Q: The target is a NIPSNAP family protein from Leisingera, possibly a single domain of it: MLYDLRTYRCRPGTMRRQLDFYAEQGFDAQRRHLGEPLFYGSVETGDVNSYVHLWQYRDAADRQTRRAALYKDPDWLEYRTRGAAFGYQTEQHNTLLRPAAFWTPPHQD

The starting binder is a nanobody: EVQLVESGGGLVQAGGSLRLSCVASGITIRGRIMAWYRQPPGNERDWVATILDDVTAYADSVKGRFTVSRDNAKNTLYLQMNSLEPEDTATYYCWDEKSQIWGQGTLVTVSS

Where do they meet?

A: Along a mostly helical stretch of the target, from Tyr71 to Gln89. All structures and binding changes here are computational predictions, not observations. Numbering is sequential along each chain, not an antibody scheme.

The binder's Ile33, Leu52 and Val55 gather around target Leu77, while its Tyr37, Trp47 and Thr50 hydrogen-bond to target Thr81. In CDR3, Trp95 rests against target Ala84, and Glu97 forms a salt bridge with target Arg80.

Q: What does changing the binder's isoleucine 33 to threonine, in CDR1, do?

A: Predicted affinity rises, and this design becomes the parent, the basis for further changes. Isoleucine leans on target Leu77, whereas the smaller, polar threonine only grazes Leu77, Arg80 and Thr81. These lighter contacts don't explain the gain.

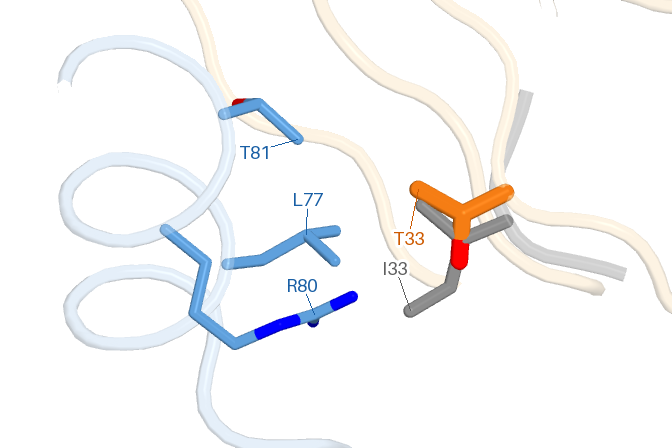
Isoleucine 33 to threonine beside target Leu77, Arg80 and Thr81, with the old side chain gray, the new orange and target residues blue. The close-ups each come from a single predicted structure, whose polar contacts are dashed; the discussion ignores those that don't recur across predictions.

Q: How about arginine 30 to lysine in CDR1, with glutamate 97 to threonine?

A: The modelled interaction gets much weaker, so the parent stays. Binder Arg30 has no stable contact, but Glu97 pairs with target Arg80. Losing that charge is a plausible cause, though the changes aren't separated and the design has no reliable placement.

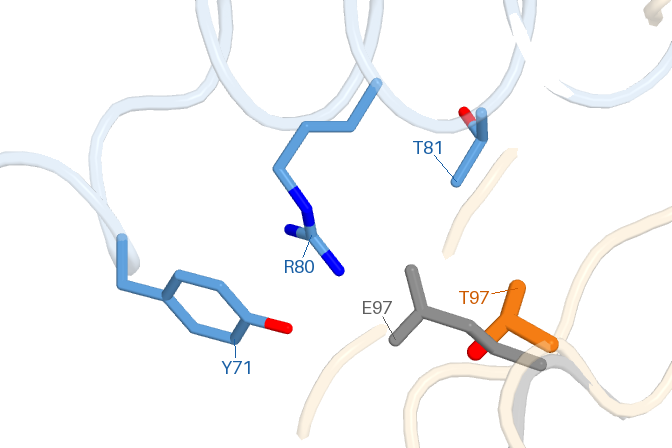
Glutamate 97 to threonine, overlaid on the parent's pose near target Tyr71, Arg80 and Thr81.

Q: And threonine 50 to serine with valine 55 to aspartate, both in CDR2?

A: Predicted binding is greatly reduced, and no dependable pose emerges. In the parent, Thr50 meets target Leu77 and Thr81, and Val55 meets target Pro74. A charged aspartate may suit that nonpolar ring poorly.

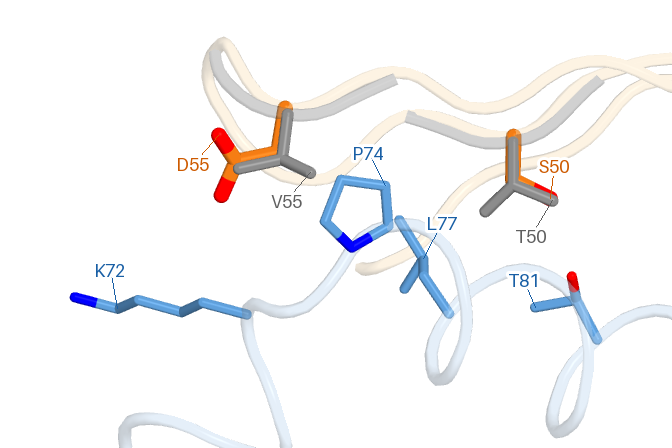
Threonine 50 to serine and valine 55 to aspartate, overlaid on the parent's pose near target Pro74, Leu77 and Thr81.

Q: What about arginine 30 to serine plus threonine 33 to serine?

A: Predicted affinity falls sharply. Of the two binder residues, only Thr33 even brushes the target consistently, and the new pose is uncertain, so contacts leave this loss unexplained.

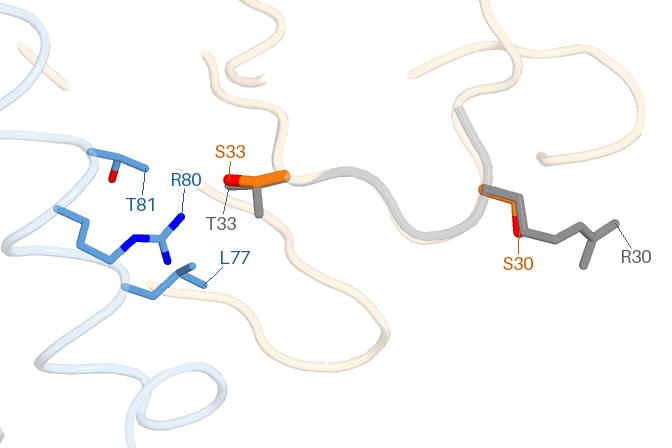
Arginine 30 and threonine 33 to serine, overlaid on the parent's pose near target Leu77, Arg80 and Thr81.

Q: Suppose CDR2 takes threonine 50 to isoleucine and alanine 57 to proline?

A: Predicted binding is essentially unchanged, and the parent is kept. Binder Thr50 hydrogen-bonds to target Thr81, and Ala57 touches target Glu78; both replacements instead meet target Tyr71 in a different pose. That says little about their fit in the original arrangement.

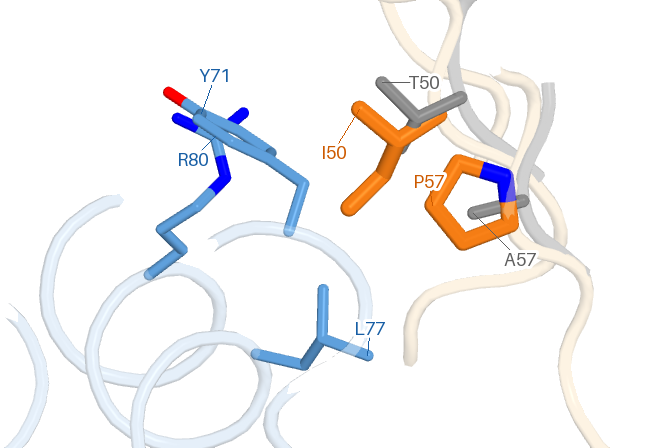
Threonine 50 to isoleucine and alanine 57 to proline near target Tyr71, Leu77 and Arg80, with the parent overlaid on the new pose.

Q: What follows from valine 55 to methionine and alanine 59 to asparagine, also in CDR2?

A: This design is expected to be a weaker binder. The parent's Val55 lies against target Pro74, while its Ala59 just reaches target Arg82. Methionine may be too long, but there is no trustworthy pose to check.

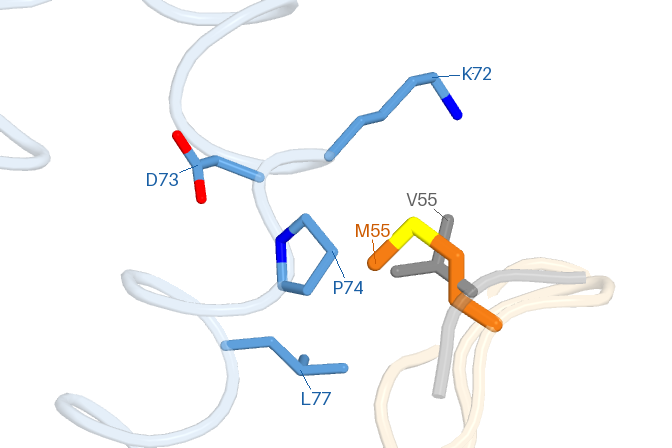
Valine 55 to methionine near target Lys72, Pro74 and Leu77.

Q: And threonine 50 to serine with glutamine 100 to arginine, in CDR3?

A: The modelled interaction gets stronger, making this the new parent. Binder Ser50 keeps the contacts with target Leu77 and Thr81, hydrogen bond included. Unlike the glutamine, Arg100 skims target Ala84, Gly87 and Gln89.

Binder Val55 gains target Lys72, and Ala57 gains target Pro74 and Leu77, while binder Leu52 loses Leu77. Dropping threonine's methyl may let CDR2 settle differently, but neither change can take sole credit.

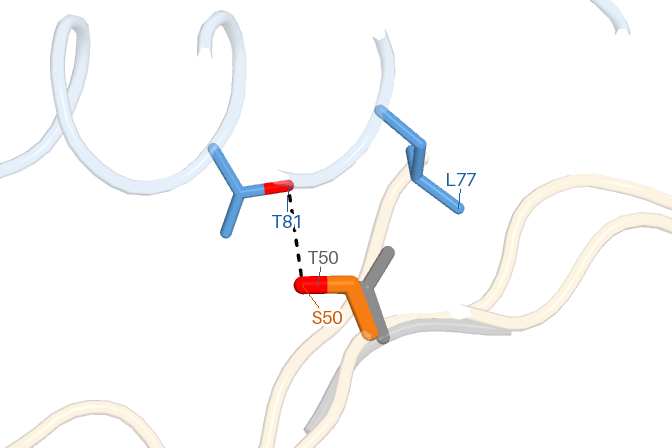
Threonine 50 to serine beside target Leu77 and Thr81.

Q: What about returning threonine 33 to isoleucine, with isoleucine 51 to valine in CDR2?

A: Predicted binding is improved, and both changes pass into the parent. Binder Ile33 presses against target Leu77, Arg80 and Thr81, which threonine only grazes; position 51 remains at the fringe of Leu77. Binder Leu52 regains Leu77, though Glu97 loses its salt bridge.

Better nonpolar packing may outweigh that loss. Since threonine is favored in the starting design, the preference at 33 seems to depend on its surroundings.

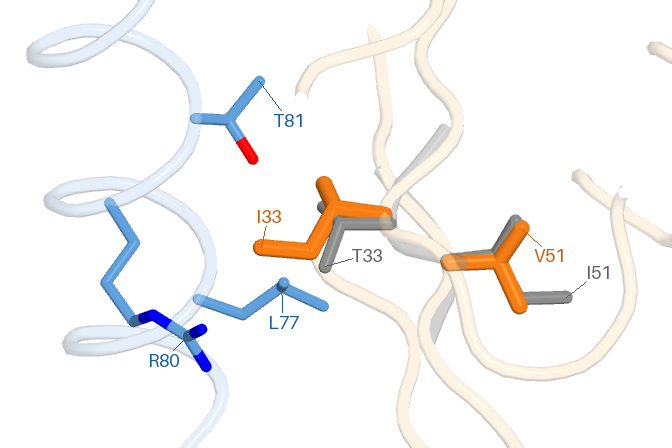
Threonine 33 to isoleucine and isoleucine 51 to valine near target Leu77, Arg80 and Thr81.

Q: How does valine 55 to tryptophan fare alone?

A: Predicted affinity falls steeply, leaving no credible pose. The binder's compact valine nestles among target Lys72, Pro74 and Leu77, where a bulky indole probably cannot fit.

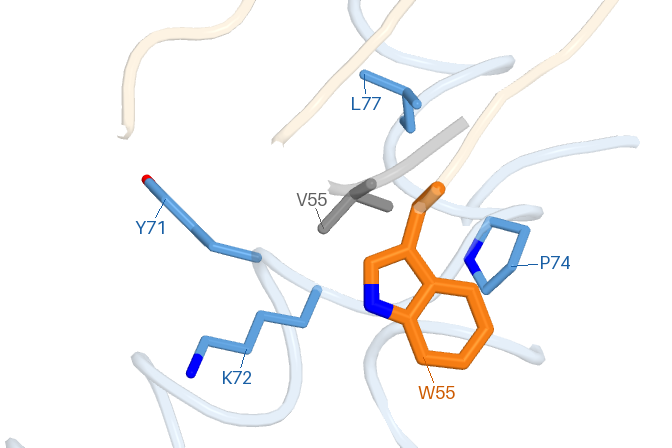
Valine 55 to tryptophan near target Lys72, Pro74 and Leu77.

Q: In CDR3, what about tryptophan 95 to lysine and arginine 100 to phenylalanine?

A: The modelled interaction gets far weaker. Binder Trp95 covers target Thr81, Ala84 and Ala85, and Arg100 skims the site's edge; neither replacement holds a contact. Binder Glu97 now reaches target Thr81, but that probably cannot replace a broad aromatic face.

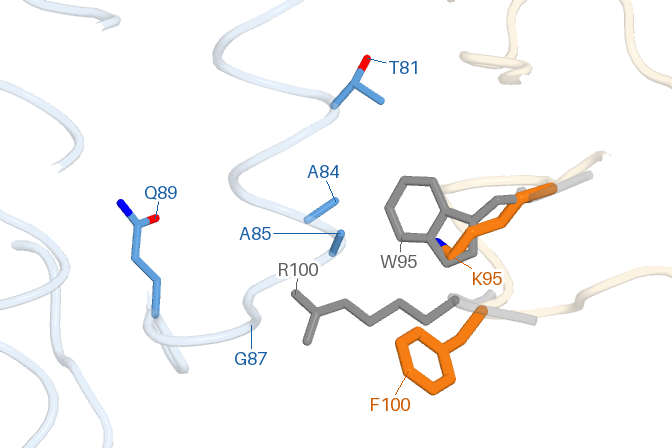
Tryptophan 95 to lysine and arginine 100 to phenylalanine near target Thr81, Ala84, Ala85, Gly87 and Gln89.

Q: And serine 50 to asparagine with valine 55 to isoleucine?

A: A much weaker binder is expected, with its placement unresolved. Both changes enlarge side chains already against the target, at Thr81 and Pro74 respectively, so crowding at either could be responsible.

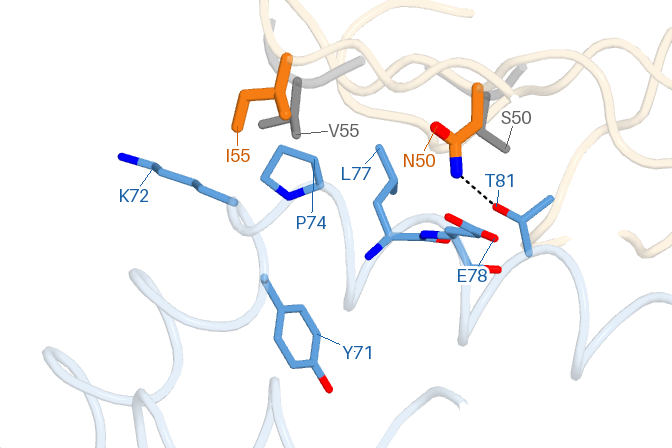
Serine 50 to asparagine and valine 55 to isoleucine near target Lys72, Pro74, Leu77 and Thr81.

Q: What does serine 50 to leucine do by itself?

A: Predicted binding is sharply reduced. Leucine touches target Leu77 and Glu78 but cannot make serine's hydrogen bond to Thr81. Binder Trp47 also loses target Thr81, and Ala57 loses target Pro74 and Leu77, although binder Glu97 recovers its salt bridge. This suggests that a small hydroxyl side chain both bonds to the helix and lets its neighbors approach.

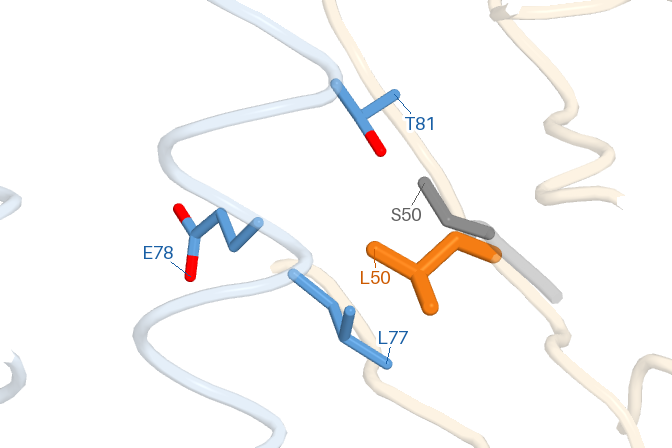
Serine 50 to leucine beside target Leu77, Glu78 and Thr81.

Q: How about alanine 57 to isoleucine with tryptophan 95 to histidine?

A: Predicted affinity falls a long way. In an altered pose, binder residue 57 trades target Pro74 and Leu77 for Arg80 and Thr81, and His95 keeps none of tryptophan's contacts. Added bulk at 57 and a smaller ring at 95 could each contribute.

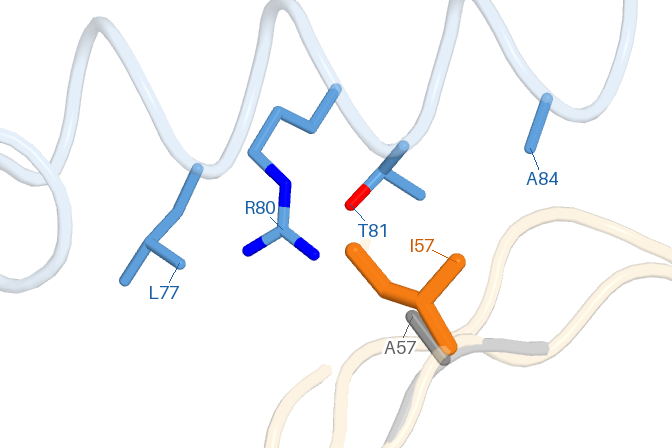
Alanine 57 to isoleucine near target Leu77, Arg80 and Thr81, with the parent overlaid on the new pose.

Q: And serine 50 to threonine with arginine 100 to lysine?

A: The modelled interaction gets much weaker, with no convincing pose. Threonine retains a hydroxyl for target Thr81, and lysine retains the positive charge. Earlier parents accommodate Thr50, and binder Arg100 makes only glancing contacts, so the reason is unclear.

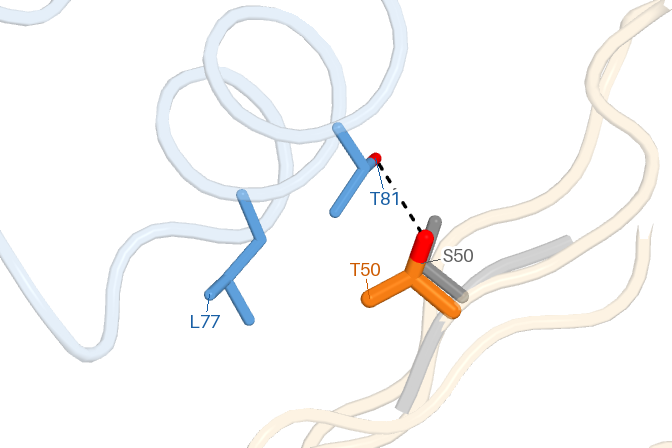
Serine 50 to threonine beside target Leu77 and Thr81.

Q: What happens with valine 55 to leucine and alanine 57 to asparagine?

A: Predicted binding is heavily reduced, and the binder cannot be placed reliably. Both original side chains are small and nonpolar and sit against target Pro74 and Leu77. Extra size or polarity may spoil that fit.

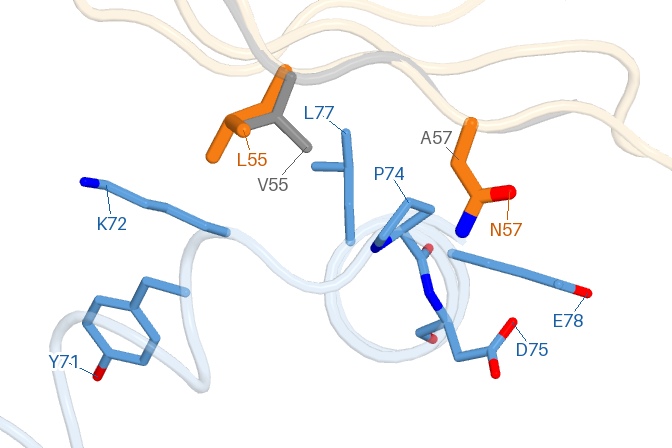
Valine 55 to leucine and alanine 57 to asparagine, overlaid on the parent's pose near target Lys72, Pro74 and Leu77.

Q: And serine 50 to leucine with tryptophan 95 to isoleucine?

A: This is expected to be a far weaker binder, and its pose is doubtful. It gives up both the hydroxyl bonded to target Thr81 and the ring over target Ala84 and Ala85. Binder Leu50 is very costly alone, so Ile95's share is unknown.

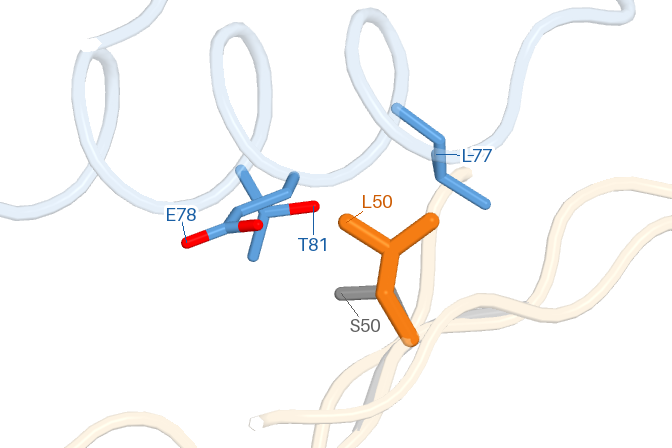
Serine 50 to leucine, overlaid on the parent's pose near target Leu77, Glu78 and Thr81.

Q: Which design comes out best overall?

A: The current parent: EVQLVESGGGLVQAGGSLRLSCVASGITIRGRIMAWYRQPPGNERDWVASVLDDVTAYADSVKGRFTVSRDNAKNTLYLQMNSLEPEDTATYYCWDEKSRIWGQGTLVTVSS

Its net changes are threonine 50 to serine, isoleucine 51 to valine and glutamine 100 to arginine. Predicted affinity is far above the start's, and the interface is modelled with confidence.

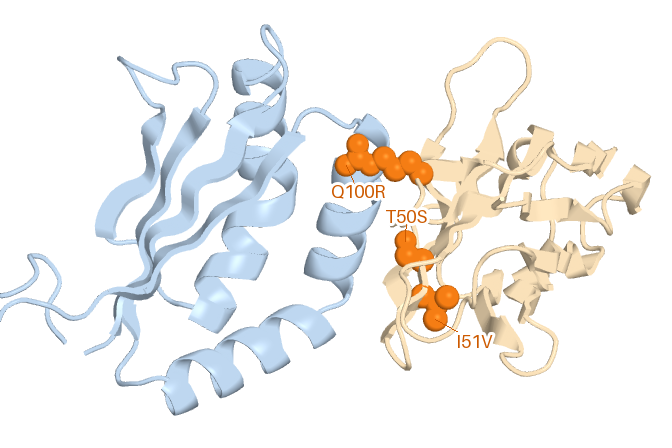
The final complex, with the target pale blue, the binder pale orange and side chains that differ from the start as orange spheres.

Q: So what does this target want from a binder?

A: The predictions favor close packing around target Leu77 and Thr81, with a hydrogen bond to Thr81 from a small residue, serine, at binder position 50. On the binder, compact Val55 and Ala57 fit by target Pro74, Ile33 and Leu52 cover target Leu77, and aromatic Trp95 and framework Tyr37 and Trp47 line the helix. Val51 and Arg100 belong to the favored combination, though their individual value is unknown.

The predictions argue against bulk or charge at 55, leucine at 50, and replacing Trp95 or Glu97, although much of that evidence comes from paired changes.